# Mutating an antibody Fv against a Parafilimonas FG-GAP protein

The surface this antibody covers is a set of strands and adjoining loops on an FG-GAP repeat-containing protein from Parafilimonas, possibly a single domain of it. It mixes aromatic and aliphatic patches with charged side chains.

Target: MMLLPNIFHKYRCMKPSLFFTCLFLFIFSTVQSAAQSKKFDTTVKMGEQGFRVECNNKNADKNEVTVSPINLQVSGRKPSFSVYGKVLNAFTDDMNDDGRPDLAICVYSGDNDAIGSVVAISYNADKGFDPIFFPDIYLDAKIREGYKGYDVFSPLTGTLMRKFPVYMPGDAADKPTGGTRVVQYKAMMENGRQSFKVLRSYDTK

Starting Fv: VH: QVQLVESGGNVVQPGRSLRLSCTASGFLLRHYAMHWVRQAPDKGLEWVAIIRFGKDKKFYADSVKGRFTISRDNSKDTLYLQMNSLRAEDTAVYYCAKNMGFALLESLFDVWGQGTTVTVSS VL: DIQMTQSPSTLSASVGDRVTITCRASQSISDYLAWYQQKPGKAPKLLIYKANWYLSGVPSRFSGSGSGTEFTLTISGLQPDDFATYYCQQSKDRITFGQGTKVEIK

The predicted pose of the binder on its target:
């Protein structure tokens, strides 16, 4: 007789995305607290191909990130770059529909490392790696309403998902009451540059 | 639309003080690292100072350290440069510049103001 | 500070020419290099960062390359709009600019 999964796996059957989002935030927060005292060294794969992402996270504000390709033919140097914040997650998917893995690195900054963003790159056999620009949430007046961070990023079938709690006026930092905002992004080529564009945005309660 | 507008440039004597302002619109200043960059007449660009977001850590070029102070008032979306003990070599057009992104790559200046002119002469 | 040296200081060229501007760092800056274009009376405009990553709307005739201490900006098929002063900038350790390269019409 199959045992029920642990409490977190059981919630998959209960659906709706609001409950799953809250549970994921608890799991992410716990992992994030442990990771704040540790180096980030994680390998992410799509099939047999992927990336190893390394960041020692030792500095309070500016950290170096190194990306090592896994089973990808590249010429030139491994990407390394500075970010303002700490790397707390990474994932890979085919986000630009070229059949090759792309990398998203989740960077968190600000008070309590709450403000999330993404450094994303695509693999290009000729040039090594090219950026996929991730839009700055503070430049989108509609989406930023009630935003105070605690973002969770994930792939969904070639798109990038961003979820965060919405704060109503007067909410305490640990008690957002505006539900969860979900933003779905798709990588698109525009003016010779790849960037994520918002496909849709909606709130759940 | 994202915009930066500097003000407060003037002609002053050596040893005097001057405060420059830079007002941001189209974005919230508190979420970005902000810079001052200057350009002396017929010369190249020289980075002057940065204020990082979050804890507002500040760094200065050696040429101005101890004399200049970068600061901001986030309630007014205004960046400041307090310039004390001014010298003739501080004569320049002063630009405020926005760092590209808030939690991303290096000090890269994607939005600039049009500049304000400071002239230090006796 | 890391010194950035550009060459040439001035370059005369005709529309359609291929021009190359070089930038040398006094010590390795990996690929933490940006290129700016500045026209008279205007603020600089960021074109390229990370040596060869391009901002939106930068014409394909602009290309950047290099790493370590040697970097180039190439314009293949110079257009009238490209006559300007170009600056390299490092951000490996603090921020320093090259002295500039003025591209003039021949």
């Amino acid at each position: 007789m199959m045992l029920l999964p642990n409490i977190f796996h059981k919630y998959r059957c209960m659906k709706p995305s609001l409950f799953f989002t809250c549970l994921f935030l608890f799991i992410f927060s716990t992992v994030q607290s442990a990771a704040q005292s540790k180096k980030f060294d994680t390998t992410v794969k799509m099939g047999e191909q992927g990336f190893r992402v390394e960041c020692n996270n030792k500095n309070a504000d500016k950290n170096e990130v190194t990306v090592s390709p896994i089973n990808l033919q590249v010429s030139g140097r491994k990407p390394s770059f500075s970010v303002y914040g700490k790397v707390l997650n990474a994932f890979t998917d085919d986000m630009n529909d070229d059949g090759r893995p792309d990398l998203a690195i989740c960077v968190y900054s600000g008070d309590n490392d709450a403000i999330g963003s993404v450094v994303a790159i695509s693999y290009n056999a000729d040039k090594g790696f090219d950026p996929i620009f991730f839009p700055d949430i503070y430049l989108d007046a509609k989406i930023r309403e009630g935003y105070k961070g605690y973002d969770v990023f994930s792939p969904l079938t070639g798109t990038l998902m961003r979820k965060f709690p919405v704060y109503m006026p007067g909410d305490a930092a640990d008690k957002p009451t505006g539900g969860t905002r979900v933003v779905q992004y798709k990588a698109m080529m525009e003016n010779g540059r790849q960037s994520f564009k918002v496909l849709r945005s909606y709130d759940t309660k | 639309q994202v915009q930066l507008v500097e003000s407060g440039g003037n002609v002053v004597q050596p040893g005097r003080s001057l405060r420059l302002s830079c007002t941001a619109s189209g974005f919230l200043l508190r979420h970005y690292a902000m810079h001052w960059v200057r350009q002396a007449p017929d010369k190249g660009l020289e980075w002057v100072a940065i204020i990082r977001f979050g804890k507002d850590k500040k760094f200065y070029a050696d040429s101005v350290k101890g004399r200049f102070t970068i600061s901001r008032d986030n309630s007014k979306d205004t960046l400041y440069l307090q310039m004390n003990s001014l010298r003739a070599e501080d004569t320049a057009v002063y630009y405020c510049a926005k760092n590209m992104g808030f939690a991303l790559l290096e000090s890269l200046f994607d939005v600039w103001g049009q500049g304000t002119t400071v002239t230090v002469s006796s | 500070d890391i010194q950035m040296t550009q060459s040439p200081s001035t370059l005369s060229a005709s529309v359609g020419d291929r021009v190359t501007i070089t930038c040398r760092a006094s010590q390795s800056i990996s690929d933490y290099l940006a290129w700016y274009q500045q026209k008279p009376g205007k603020a600089p405009k960021l074109l390229i960062y990370k040596a060869n990553w391009y901002l939106s709307g930068v014409p394909s005739r602009f290309s950047g390359s290099g790493s370590g201490t040697e970097f180039t900006l190439t314009i293949s098929g110079l257009q009238p709009d490209d006559f300007a002063t170009y600056y390299c900038q490092q951000s490996k350790d603090r921020i320093t600019f090259g002295q500039g390269t003025k591209v003039e019409i021949k």

All structures and binding outcomes here are computational predictions, not measurements. HC and LC mark the antibody's heavy and light chains, numbered sequentially along each, and unmarked residues belong to the target. Each round mutates the best design so far, the incumbent, and is compared with it.

## Round 1: HC Tyr32→Ser and LC Tyr32→Leu

With HC Tyr32→Ser and LC Tyr32→Leu, the design ranks far worse. The HC tyrosine, in CDR-H1, hydrogen-bonds to Asp136 and lies against Tyr138. Its CDR-L1 counterpart bonds to Glu64 and rests on Phe81. Neither replacement offers both a ring and a long-reaching hydroxyl, which may be why the variant cannot be placed reliably.

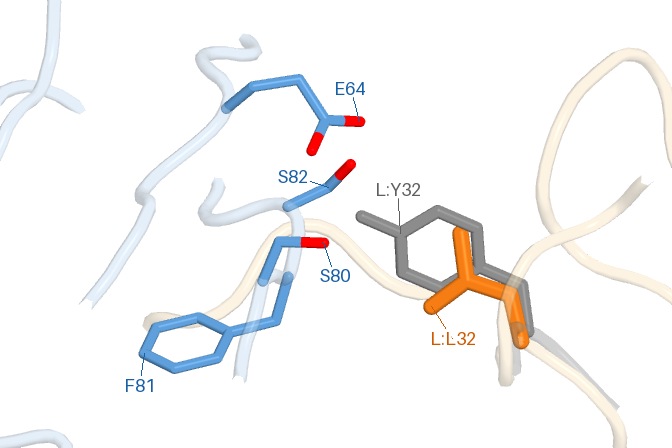
LC Tyr32→Leu is overlaid on the earlier pose near Glu64 and Phe81, with the old side chain gray, the new one orange and target residues blue. The close-ups each come from a single predicted structure, whose polar contacts are dashed; the text goes by what most predictions agree on, which may be fewer bonds.

## Round 2: HC His31→Ile and LC Trp53→Tyr

HC His31→Ile plus LC Trp53→Tyr is expected to reduce affinity sharply. The CDR-H1 histidine leans on Tyr138, while the CDR-L2 tryptophan covers Ile121 and Pro131 and bonds to the Phe129 backbone. Tyrosine may be unable to do both jobs, but the variant's placement is too uncertain to tell.

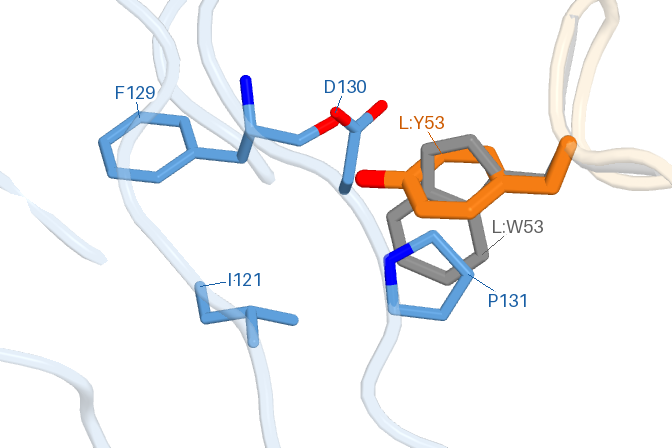
LC Trp53→Tyr is overlaid on the earlier pose beside Ile121, Phe129 and Pro131.

## Round 3: LC Ser30→Leu and LC Tyr54→Arg

The combination of LC Ser30→Leu and LC Tyr54→Arg ranks worse. In CDR-L1, leucine loses the serine's faint contact with Ser80. In CDR-L2, where tyrosine only grazes Phe133 and Arg193, arginine forms hydrogen bonds with Asn191 and Arg193. The contacts do not explain the decline.

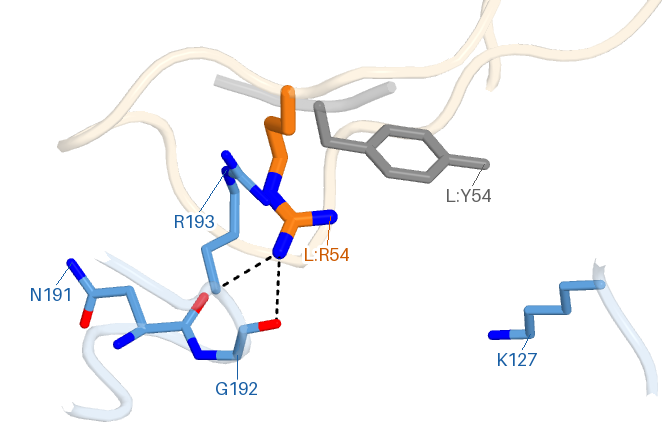
LC Tyr54→Arg is shown with Asn191 and Arg193.

## Round 4: HC Met100→Ile and LC Tyr32→Arg

HC Met100→Ile with LC Tyr32→Arg is expected to hurt badly. No dependable binding arrangement emerges. The CDR-H3 methionine has no persistent target contact, so suspicion falls on losing the tyrosine between Glu64 and Phe81, though a branched isoleucine could also disturb CDR-H3.

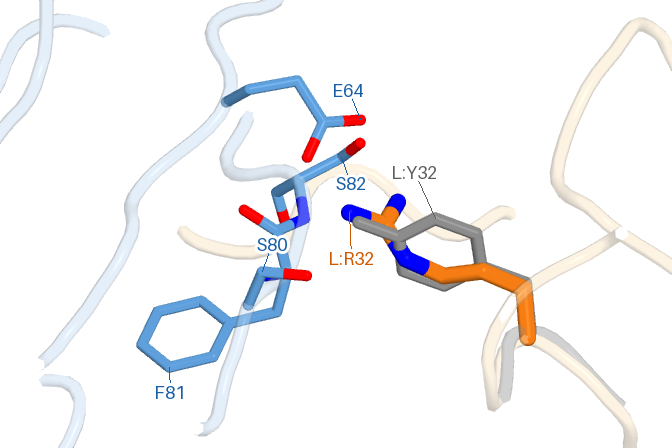
LC Tyr32→Arg is overlaid on the earlier pose near Glu64 and Phe81.

## Round 5: HC Leu105→Ile and HC Ser107→Arg

Making HC Leu105→Ile and HC Ser107→Arg in CDR-H3 drops the ranking steeply. The leucine brushes Ser82 and Tyr84, and the serine hydrogen-bonds to Tyr84. The variant's position is unresolved, but branching beside the target strand, or a positive charge near Lys62, could be responsible.

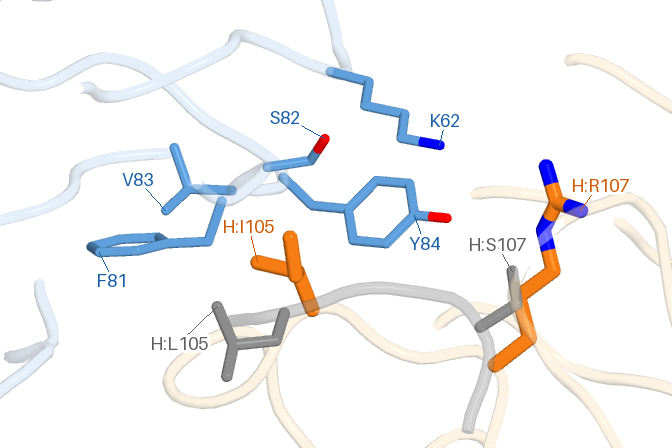
HC Leu105→Ile and HC Ser107→Arg appear with Lys62, Ser82 and Tyr84.

## Round 6: HC Gly54→Lys and HC Leu105→Gly

HC Gly54→Lys together with HC Leu105→Gly is expected to enhance affinity, and this design becomes the incumbent. In CDR-H2, where glycine made no lasting contact, lysine forms a salt bridge with Asp113, lies along Asp61 and bonds to the Ala60 backbone.

At HC 105, the glycine backbone hydrogen-bonds to Lys62 and the Ser82 backbone, probably because dropping the side chain allows a closer approach. HC Arg52 also settles against Tyr84. Either mutation could account for the gain.

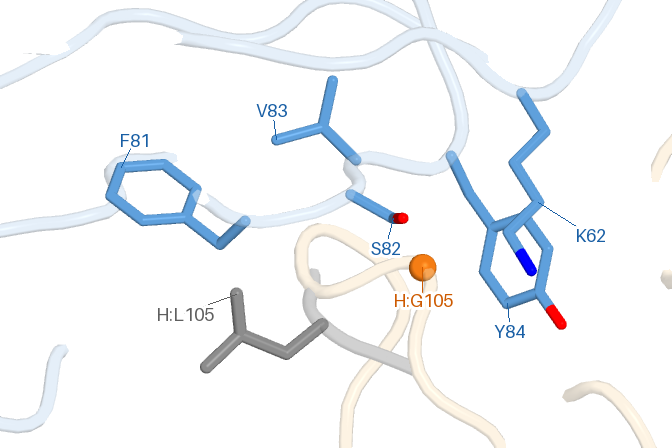
HC Leu105→Gly is shown beside Lys62, Ser82 and Tyr84.

## Round 7: HC Phe102→Gln and HC Gly105→Ser

Adding HC Phe102→Gln and HC Gly105→Ser gives a design that ranks much worse. The CDR-H3 phenylalanine spreads over Ser109, Ile115, Gly116, Ser117 and Tyr138, whereas polar glutamine meets only Asp136. Serine keeps the Ser82 backbone pairing and adds bonds to that strand, but loses the hydrogen bond to Lys62. The losses apparently outweigh the additions.

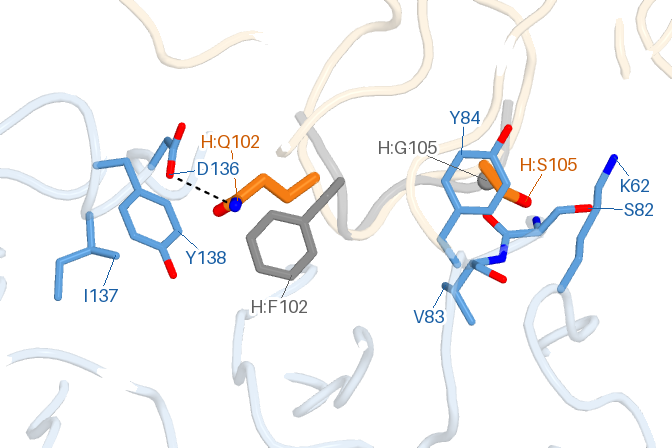
HC Phe102→Gln and HC Gly105→Ser appear with Lys62, Ser82, Asp136 and Tyr138.

## Round 8: HC Lys54→Glu and LC Tyr49→Phe

For HC Lys54→Glu and LC Tyr49→Phe, the prediction is a large reduction in affinity. Glutamate gives up the Asp113 salt bridge and Ala60 bond while staying against the like-charged Asp61. The LC framework mutation removes only a light touch on Pro131, so charge reversal is the likelier cause. HC Phe53 and HC Leu104 also lose contact with Gly110 and Val119, respectively.

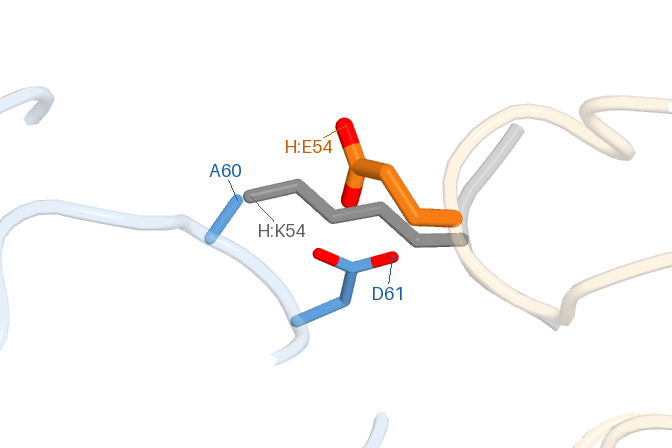
HC Lys54→Glu is shown near Ala60 and Asp61, with the old binder overlaid on the new pose.

## Round 9: HC Gly105→Gln and LC Tyr32→Thr

HC Gly105→Gln paired with LC Tyr32→Thr ranks far below the incumbent. Like serine, glutamine keeps the Ser82 pairing but not the Lys62 bond. Threonine seems too short to reach Glu64 or Phe81. Contacts with Tyr84, Ile121 and Tyr138 are lost elsewhere, suggesting a broader loosening.

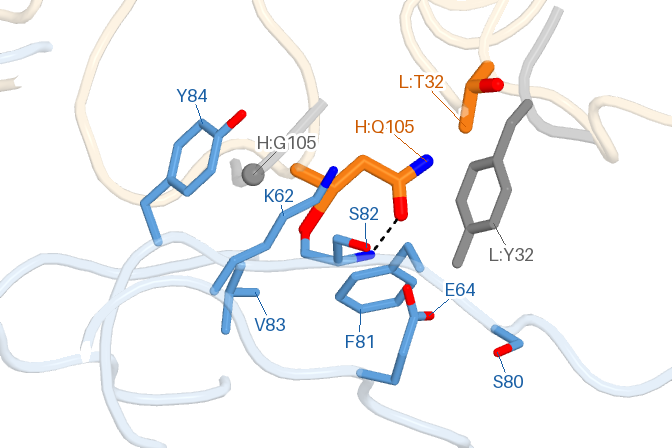
HC Gly105→Gln and LC Tyr32→Thr appear with Lys62, Glu64, Phe81 and Ser82.

## Round 10: HC Tyr32→Val and HC Ala103→Met

Together, HC Tyr32→Val and HC Ala103→Met are expected to hurt considerably. In CDR-H3, methionine retains alanine's backbone pairing with Tyr84 and extends over Val107, Ser109, Ile115 and their neighbors. Valine, however, loses the Asp136 hydrogen bond, and contacts with Val119 and Phe81 disappear elsewhere. The extra bulk may crowd the site, or simply fail to repay the lost tyrosine.

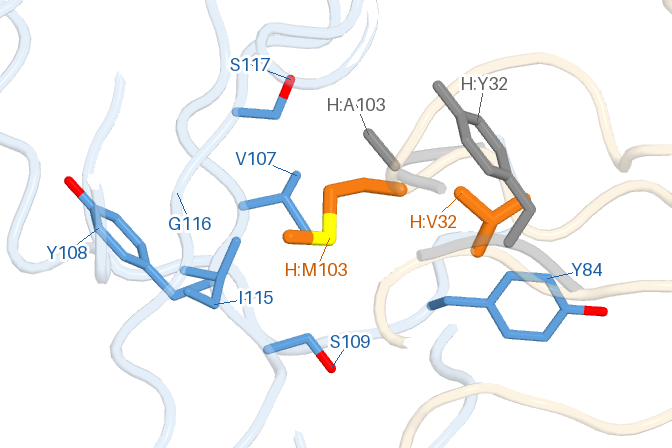
HC Ala103→Met and HC Tyr32→Val are shown with Tyr84, Val107, Ser109 and Ile115.

## Round 11: HC Gly101→His and HC Gly105→Pro

Introducing HC Gly101→His and HC Gly105→Pro makes the design rank far worse. HC Gly101 only skims Asp136, but HC Gly105 holds Lys62 and Ser82 through its backbone. Proline has no amide hydrogen to donate, and both mutations restrict CDR-H3, which could explain why no trustworthy complex emerges.

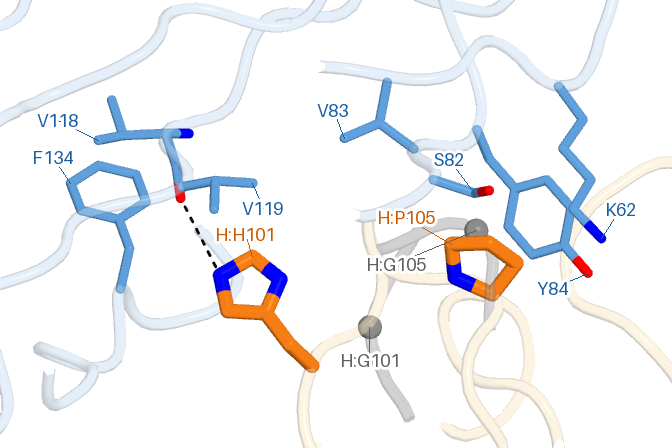
HC Gly105→Pro and HC Gly101→His appear with Lys62, Ser82 and Val119.

## Round 12: HC Phe53→His and HC Ser107→Glu

With HC Phe53→His and HC Ser107→Glu, the design ranks better and takes over as incumbent. The CDR-H2 ring shifts from Ser109 and Gly110 to Tyr84. Where serine now only grazes Tyr84, glutamate hydrogen-bonds to it and forms a salt bridge with Lys62.

That charge match fits arginine's poor showing at HC 107, although neither mutation is tested alone. Backbone bonds also appear from HC Lys55 to Asp111 and LC Gly57 to Asn191, while HC Leu104 leaves Val119 and LC Tyr32 leaves Phe81.

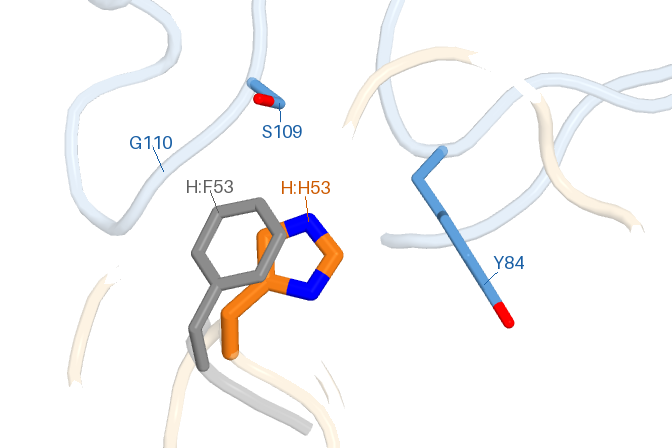
HC Phe53→His is shown with Tyr84, Ser109 and Gly110.

## Round 13: LC Tyr54→Arg and LC Leu55→Ile

LC Tyr54→Arg and LC Leu55→Ile leave the ranking essentially unchanged, so the incumbent stays. Both CDR-L2 positions just brush the Arg193 area before and after, and LC Lys50 gains contact with Phe81. This edge seems tolerant, hinting that LC Ser30→Leu was the liability in round 3, though the background differs.

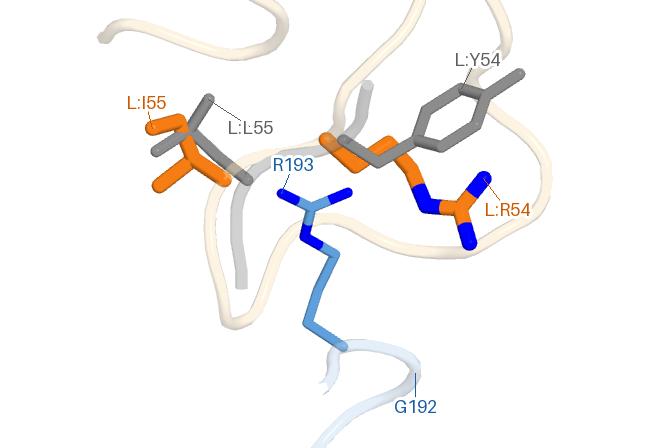
LC Tyr54→Arg and LC Leu55→Ile appear beside Gly192 and Arg193.

## Round 14: HC Phe102→Val and HC Leu104→Ser

HC Phe102→Val combined with HC Leu104→Ser is expected to reduce affinity. Valine stays against Asp136 and Tyr138 and adds a backbone bond to Asp136, but lets go of Ile115 and Ser117. Serine abandons the leucine's contact with Phe81. Reduced nonpolar coverage at either spot is a plausible cause.

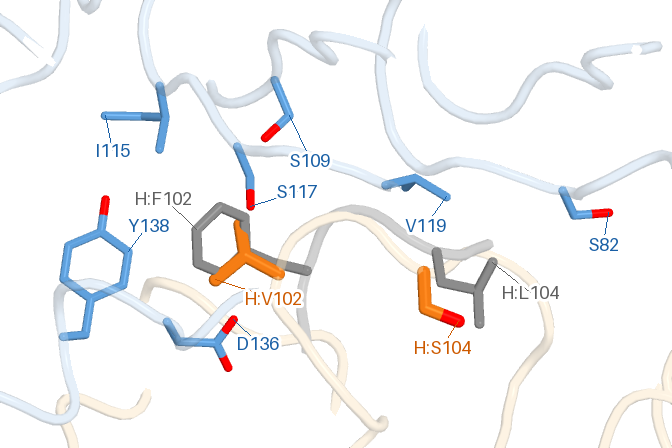
HC Phe102→Val and HC Leu104→Ser are shown with Ser82, Ile115, Asp136 and Tyr138.

## Round 15: LC Tyr49→Val and LC Ser56→Glu

The design carrying LC Tyr49→Val and LC Ser56→Glu ranks worse. Valine loses the faint Pro131 contact. In CDR-L2, glutamate replaces a lightly engaged serine and forms a salt bridge with Lys197, but sits close to Glu190. The LC Trp53 bond to Phe129 and LC Gly57 bond to Asn191 both vanish, so repulsion or lost framework support may be shifting this loop.

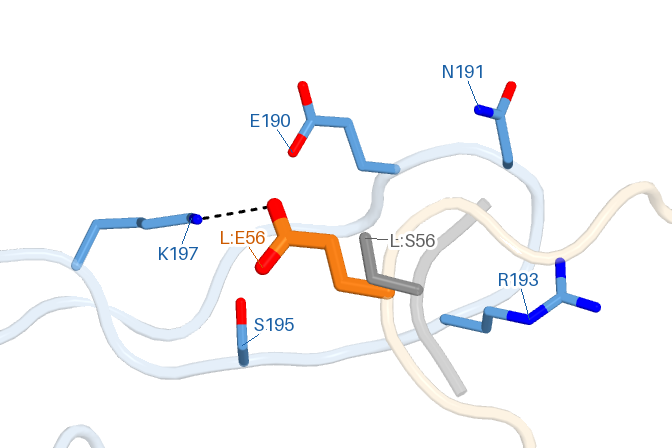
LC Ser56→Glu appears with Glu190, Asn191 and Lys197.

## Round 16: HC Asn99→Asp and HC Phe102→Pro

HC Asn99→Asp with HC Phe102→Pro is expected to help, and both mutations are kept. In CDR-H3, aspartate turns a glancing contact with Tyr84 into a hydrogen bond, while HC Glu107 loses its own bond to that residue. Proline covers less than phenylalanine, but keeps Ile115, unlike glutamine or valine, and its backbone bonds to Ser109. It may also stiffen the loop usefully.

Nearby, HC His31 moves from Tyr138 to Ile115 and Tyr147, and HC Leu28 takes up Tyr138. The two mutations' contributions cannot be separated.

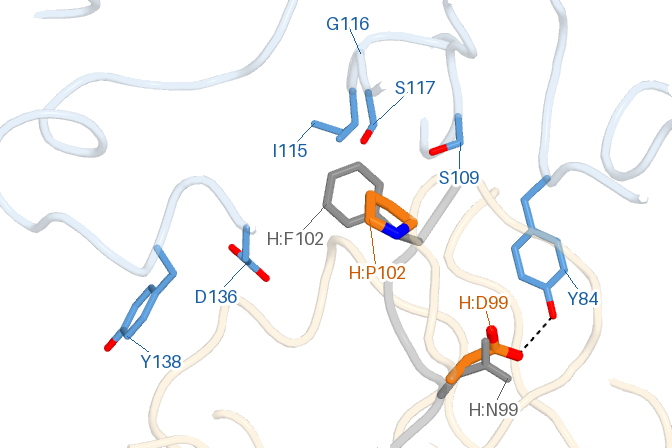
HC Phe102→Pro and HC Asn99→Asp are shown with Tyr84, Ser109 and Ile115.

## The final design

The round 16 design is the best overall, ranking far better than the start, with a confidently predicted interface. It carries Phe53→His, Gly54→Lys, Asn99→Asp, Phe102→Pro, Leu105→Gly and Ser107→Glu, all on HC.

Final Fv: VH: QVQLVESGGNVVQPGRSLRLSCTASGFLLRHYAMHWVRQAPDKGLEWVAIIRHKKDKKFYADSVKGRFTISRDNSKDTLYLQMNSLRAEDTAVYYCAKDMGPALGEELFDVWGQGTTVTVSS VL: DIQMTQSPSTLSASVGDRVTITCRASQSISDYLAWYQQKPGKAPKLLIYKANWYLSGVPSRFSGSGSGTEFTLTISGLQPDDFATYYCQQSKDRITFGQGTKVEIK

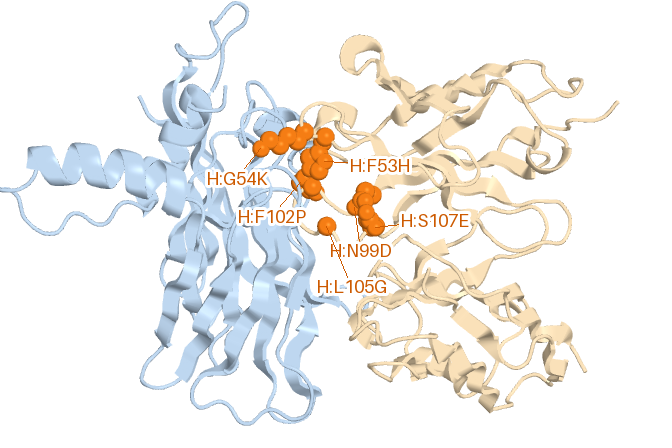
The whole final complex shows the target in pale blue, the binder in pale orange and side chains that differ from the start as orange spheres.

## What this target wants

Mutations come in pairs throughout, so single-position preferences are inferences. The predictions favor a CDR-H3 that pairs its backbone with Ser82 and Tyr84, using small residues: alanine at HC 103 and glycine at HC 105. Around Tyr84, they favor histidine at HC 53 and an acceptor such as aspartate at HC 99. HC 102 seems best as a nonpolar residue that reaches Ile115, with leucine at HC 104 covering Phe81.

They also favor complementary charges: HC Arg52 and HC Lys54 facing Asp61 and Asp113, and HC Glu107 facing Lys62. The flanking aromatics look worth keeping, with HC Tyr32 bonding to Asp136, LC Tyr32 to Glu64, and LC Trp53 covering Ile121 and Pro131.

The predictions argue against replacing those aromatics, adding a side chain at HC 105, or putting like charges near Asp61, Lys62 or Glu190.